Student: A lone tryptophan sits in a loop between the helices of this target, an ESAT-6-like protein. What does the long surface beside it need from a 77-residue minibinder?

Target: MAGDRIKLSPQELRTSSTKYTDGSQQVQDILQKLQAEQDTIQGNWEGSGFDSFNDQFTALKPKVTEFAELLDQINKQLNEVANIVEETDQNISSAIGRGL

Starting binder: LEEVERLAAASEAESDSELRGRRWQRAILTFWRTLDRMERELRRMDRRIRLGIPALRRAQADGGAAVHAVLKAYTKQ

The two are predicted to dock like this:
């Protein structure tokens, strides 16, 4: 199939934006795995070493949330860019039609 | 992020509670470091896109011919 062509820029932008949503889900999945591991370790371990692990994990949770929010924000921004490009193409077509 | 997932899986597979705790802690610290590095790059990208959106809107208002040129300048990465 030698006739395949590259899709328009809005489609590339929306495809790229899904990678950021996928990344947001991936970091949350990793946090959930670490939470499940913490629950297992907490049940079997006591001591000052365990308190240090808890402090580090507690501080990590808001950072993962902030990172996931940043990824979702970039996804929204890329979709907004794609919307602008689509609207521009449509506006150009409408202006030509009205000029007739 | 693949390396963080491998470290988390290695911790889950470990049955020795002390070694499991150490691998869990190492996975957390690696996750911190990876997020810090990626966050710096993502915040740079976020700022470039945030500044680029008004430029695209202005080009759109001026009849739209420049919108693809502005987009091309920001997608070269």
């Amino acid at each position: 199939m030698a006739g395949d062509r590259i899709k328009l820029s809005p489609q590339e932008l929306r495809t790229s934006s899904t990678k950021y949503t996928d990344g947001s889900q991936q970091v949350q999945d990793i946090l959930q795995k670490l939470q499940a591991e913490q629950d297992t370790i907490q049940g079997n371990w006591e001591g000052s070493g365990f308190d240090s692990f808890n402090d580090q994990f507690t501080a990590l949770k808001p950072k993962v949330t902030e990172f996931a929010e940043l990824l979702d924000q970039i996804n929204k921004q890329l979709n907004e860019v794609a919307n602008i490009v689509e609207e521009t193409d449509q506006n150009i077509s409408s202006a030509i039609g009205r000029g007739l | 992020l693949e390396e963080v997932e491998r470290l988390a899986a290695a911790s889950e597979a470990e049955s020795d509670s002390e070694l499991r705790g150490r691998r869990w802690q190492r996975a957390i610290l690696t996750f911190w470091r990876t997020l810090d590095r990626m966050e710096r790059e993502l915040r740079r990208m976020d700022r470039r896109i945030r500044l680029g959106i008004p430029a695209l809107r202005r080009a759109q208002a001026d009849g739209g011919a420049a919108v693809h040129a502005v987009l091309k300048a920001y997608t070269k990465q």

Tutor: We can compare each mutant with the incumbent, the best design so far, from which it is made. All structures and effects here come from structure prediction, with no binding measurements behind them.

Student: What happens with D46R and Q60K, in the binder's second helix?

Tutor: Computed binding holds level, so the starting design stays. Arginine keeps the hydrogen bond to target Q73 but loses the one to Q77, while lysine turns a hydrogen bond with target E87 into a salt bridge. Binder R43 loses its bridge to target E66, so gains and losses may cancel.

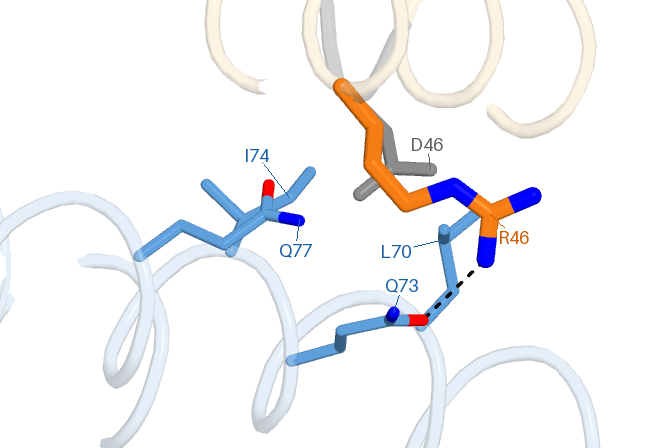
D46R beside target L70, Q73, I74 and Q77, with the old side chain gray, the new one orange and target residues blue. Each close-up shows one of several predicted models, with close polar atoms joined by dashes; a bond that most other predictions lack is treated as absent in the text.

Student: And M38L, with H68E in the third helix?

Tutor: This mutant underperforms in silico. Originally, binder M38 rests against target F67 and binder H68 hydrogen-bonds to target D89. Glutamate might repel that aspartate, but the mutant cannot be placed reliably, and neither replacement can be blamed alone.

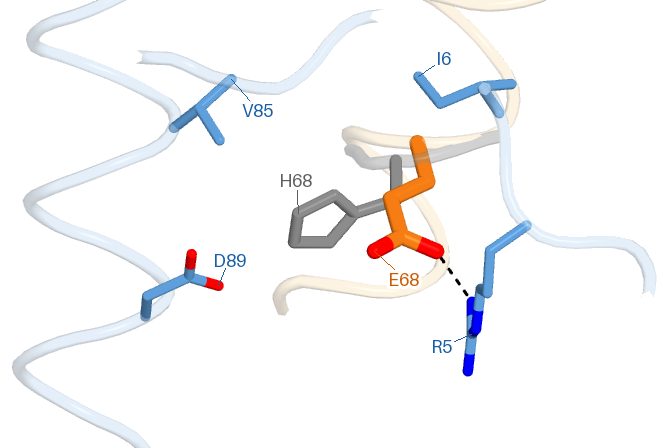
H68E with target R5, I6, V85 and D89.

Student: What about A8L in the first helix and K76N in the tail?

Tutor: The modelled interaction gets stronger, making this the incumbent. Alanine only grazes target L34, whereas leucine reaches K33, L34 and E37, and binder I28 now meets that L34 too. Position 76 has no lasting contact either way. Added packing is the likely reason, though the replacements are not separated.

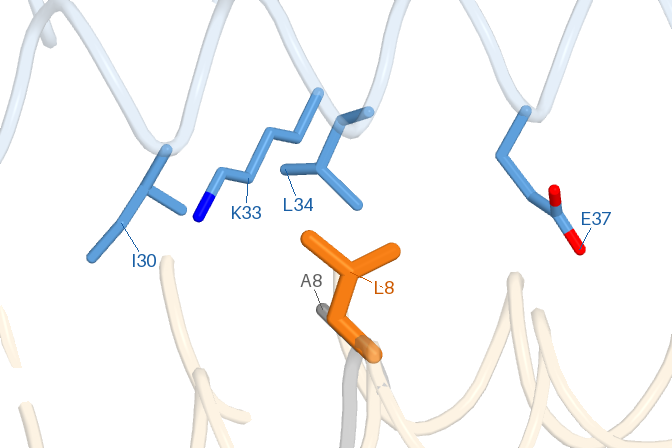
A8L with target I30, K33, L34 and E37.

Student: How do E5L and Q60L fare?

Tutor: Computed binding is about the same, and neither is kept. The leucines give up hydrogen bonds to target Q26 and E87, lying instead against I30 and against E87 and T88. Nonpolar contact may roughly repay the lost bonds.

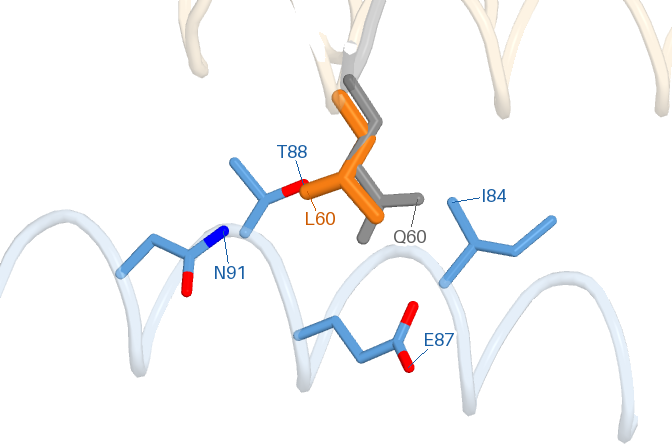
Q60L with target I84, E87, T88 and N91.

Student: What of L35G with V67M?

Tutor: It is expected to be a weaker binder. In the incumbent, L35 lies against target K63, V64 and F67, and binder V67 against target T88. Glycine removes a side chain and tends to loosen helices, a plausible cause, but the mutant's placement is too uncertain to interpret, and methionine may contribute.

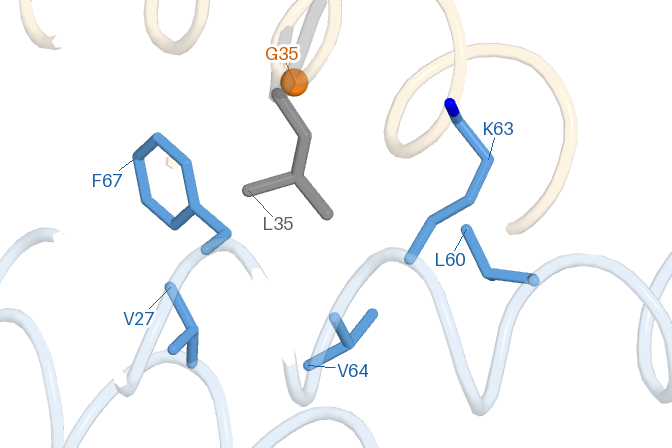
L35G with target V27, L60, K63, V64 and F67.

Student: And M38V alone?

Tutor: Computed binding goes down. Both side chains touch target F67, so the contacts leave this unexplained. Perhaps flexible methionine fits the ring better than a shorter, branched residue.

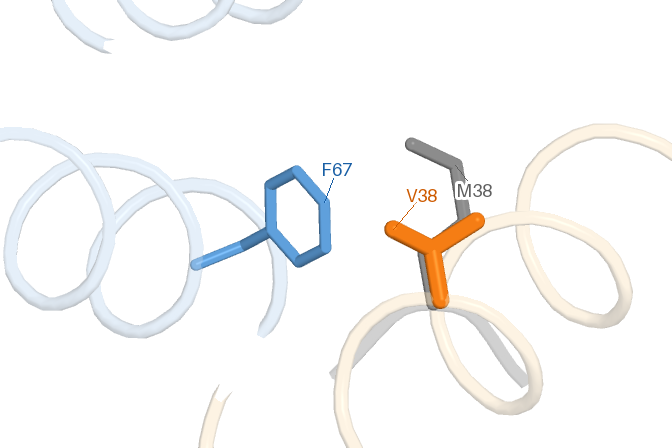
M38V with target F67.

Student: What does L42A do, midway along the second helix?

Tutor: It outperforms the incumbent in silico and takes its place. Leucine touches target Y20, F67, L70, L71 and I74, while alanine keeps only L70, and binder L35 and M45 each lose some packing. Lost contacts do not explain a gain, although a smaller residue might let the helices settle together more comfortably.

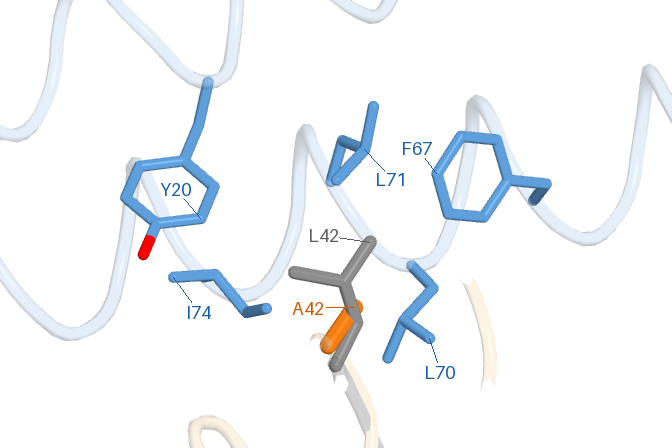
L42A with target Y20, F67, L70, L71 and I74.

Student: And T75L, at the end of the third helix?

Tutor: Computed binding goes up, and the replacement is carried forward. Threonine rests on target L8, whereas leucine just brushes target L13, L78 and V81. Those nonpolar neighbours may suit leucine better, but the evidence is thin, and binder M45 and D46 lose contacts with target I74 and Q77.

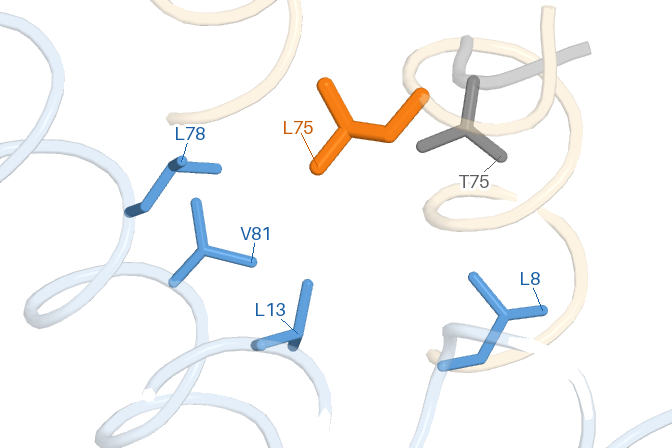
T75L with target L8, L13, L78 and V81.

Student: What comes of I53R with Q60H?

Tutor: The modelled interaction gets weaker. Arginine forms a salt bridge to target E80 but surrenders isoleucine's packing against Q77, E80 and V81. Histidine preserves the hydrogen bonds to target E87 and T88, so I suspect position 53, though it is not tested alone.

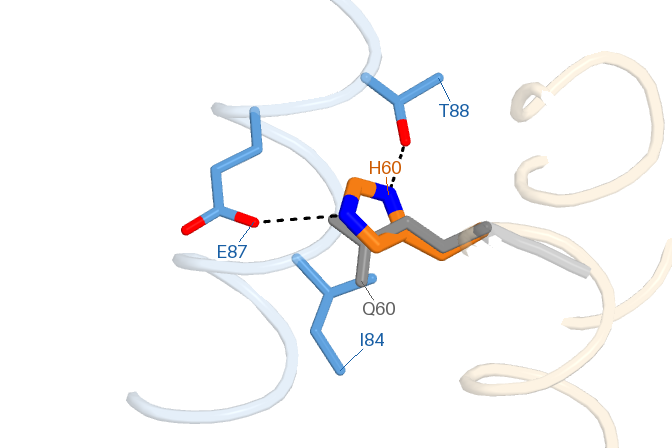
Q60H with target I84, E87 and T88.

Student: Suppose the binder takes L8F and M38L?

Tutor: Computed binding goes down sharply. Phenylalanine meets the same target K33, L34 and E37, and leucine still meets F67, while binder S11 loses packing against target E37. That hardly explains so large a drop. The ring may be too bulky, but M38L also appears in an earlier mutant that underperforms.

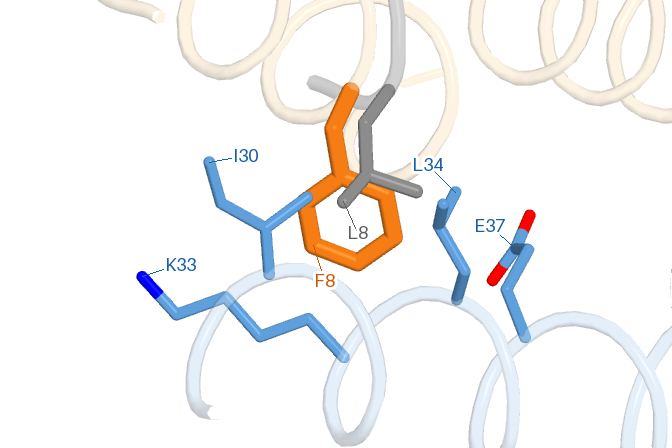
Binder L8F with target I30, K33, L34 and E37.

Student: How about G21S and W24Q, early in the second helix?

Tutor: They tie with the incumbent in silico and are not kept. Glutamine retains tryptophan's hydrogen bond to the backbone of target L34 and adds one to Q38, but loses F57. Serine only skims target I41, W45 and F53. The extra bond may help offset the missing ring.

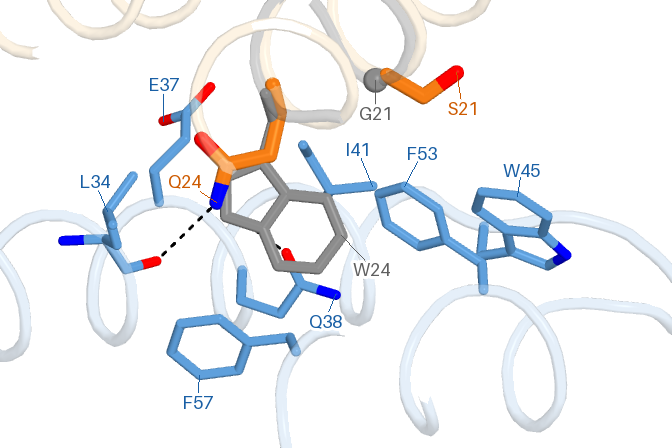
W24Q and G21S with target L34, E37, Q38, I41, W45, F53 and F57.

Student: And W32D with V67L?

Tutor: The modelled interaction hardly changes, so the incumbent stands. Aspartate trades tryptophan's packing against target A59 and K63 for a salt bridge to K63, while binder E39 loses its own bridge to that lysine. Leucine keeps valine's partners, target V85 and T88, though binder H68 loses its bond to target D89.

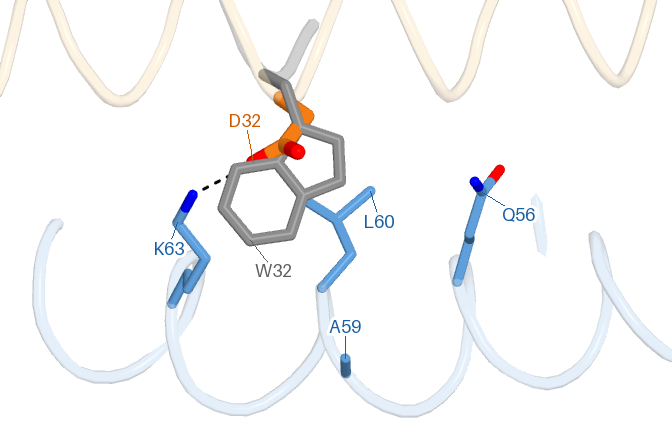
W32D with target Q56, A59, L60 and K63.

Student: What does I49L do?

Tutor: Computed binding stays level, and the incumbent remains. Either isomer lies against target Q77 and L78. Binder M45 and D46 regain their contacts with target I74 and Q77, without evident benefit.

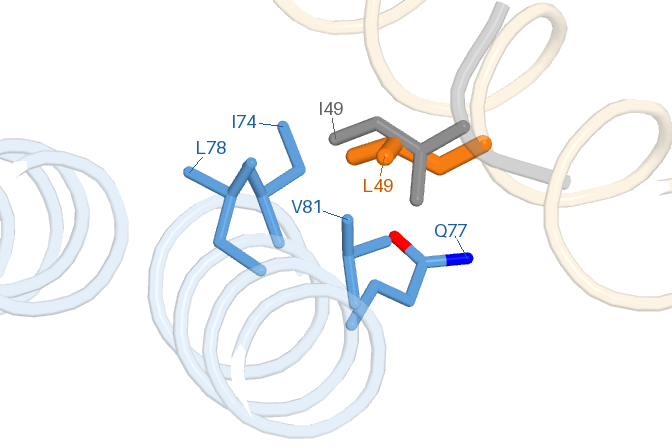
I49L with target I74, Q77, L78 and V81.

Student: And I49L together with Q25H?

Tutor: This is expected to be a stronger binder, and both replacements enter the incumbent. Histidine keeps glutamine's hydrogen bond to target Q56 and adds packing against F53 and Q56, while binder W24 reaches target F50. Since I49L alone is neutral, histidine's polar ring probably makes the difference, at least alongside that leucine.

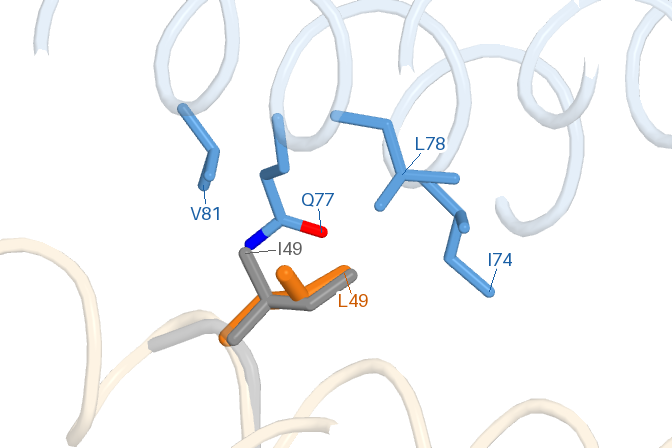
I49L among target I74, Q77, L78 and V81.

Student: What about S17P, near the start of the second helix?

Tutor: It performs much like the incumbent in silico and is left out. Serine and proline both make only glancing contact with target N44 and W45, and a helix's first turn often tolerates proline.

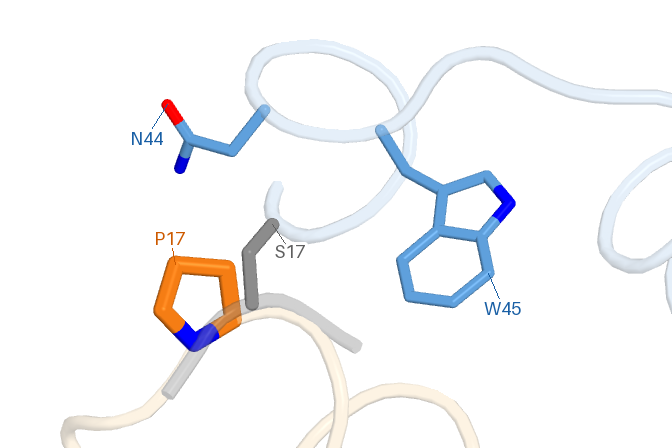
S17P with target N44 and W45.

Student: And G21L?

Tutor: No real change appears in computed binding, so glycine stays. Glycine scarcely reaches the target, whereas leucine nestles against its I41, W45, F50 and F53. Binder H25 loses packing against target Q56, which may offset that gain.

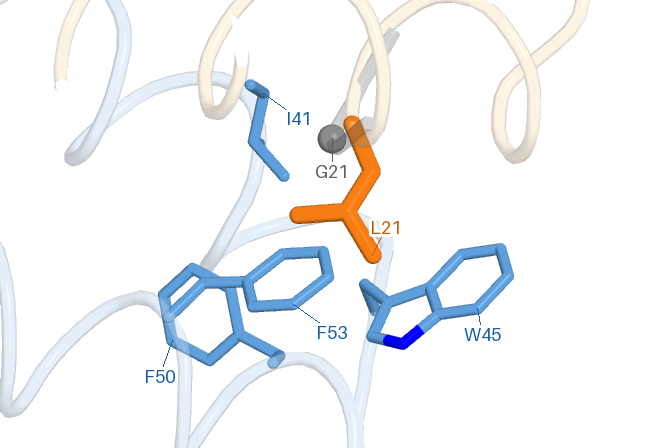
G21L with target I41, W45, F50 and F53.

Student: How does W24N with L56F compare?

Tutor: It underperforms in silico. Asparagine bonds to target Q38 but loses the backbone bond to L34 and the contacts with F50, F53 and F57. Phenylalanine keeps leucine's partners, target V81 and I84. Asparagine may be too short for the bond that tryptophan and glutamine both make, though L56F could share the blame.

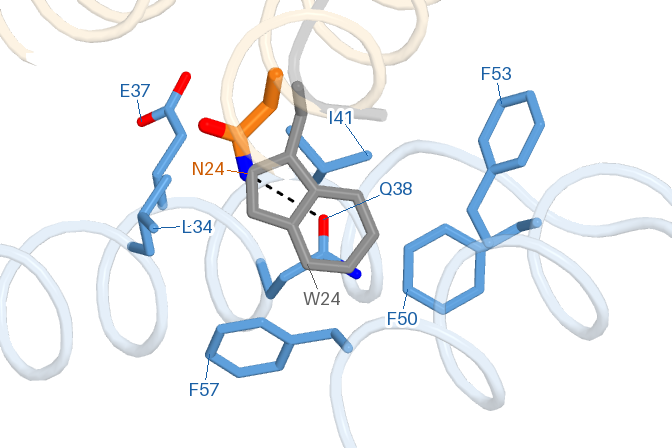
W24N with target L34, E37, Q38, I41, F50, F53 and F57.

Student: Which design comes out best overall?

Tutor: The one carrying A8L, Q25H, L42A, I49L, T75L and K76N. It is expected to be a far stronger binder than the start, and its interface is predicted with confidence.

Its sequence: LEEVERLLAASEAESDSELRGRRWHRAILTFWRTLDRMEREARRMDRRLRLGIPALRRAQADGGAAVHAVLKAYLNQ

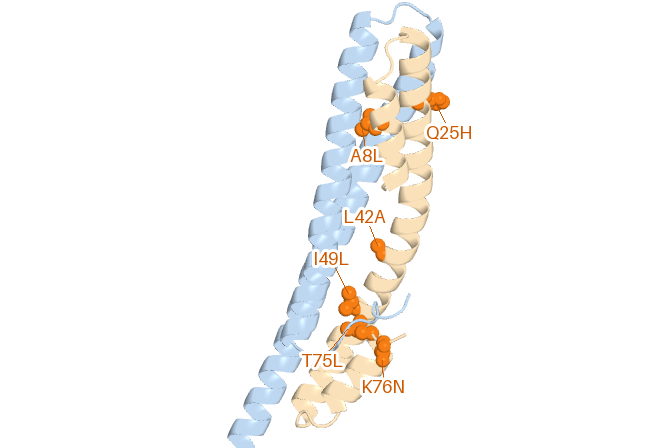
The final complex, with the target pale blue, the binder pale orange and side chains that differ from the start as orange spheres.

Student: So what does this target want from a binder?

Tutor: The predictions favor a long nonpolar face with polar edges. Binder W24, I28, F31 and L35 cover the target's patch around L34, F57, L60 and V64, and binder M38 meets target F67. Further along, binder L49, I53 and L56 follow target L78, V81 and I84. At the edges, binder R20 pairs with target E37, binder D36 and E39 with target K63, and binder R57 with target E80.

On the binder, they favor leucine at 8 and 75, histidine at 25, a small residue at 42, and a hydrogen-bond donor at 24 long enough to reach the target's backbone. Positions 17, 21, 32 and 60 appear more forgiving. They disfavor valine at 38 and, on the evidence of paired replacements only, leucine at 38, phenylalanine at 8, asparagine at 24, glycine at 35, arginine at 53 and glutamate at 68. Fit seems to matter more than added contact, since trimming position 42 raises computed binding while filling out position 21 leaves it unchanged.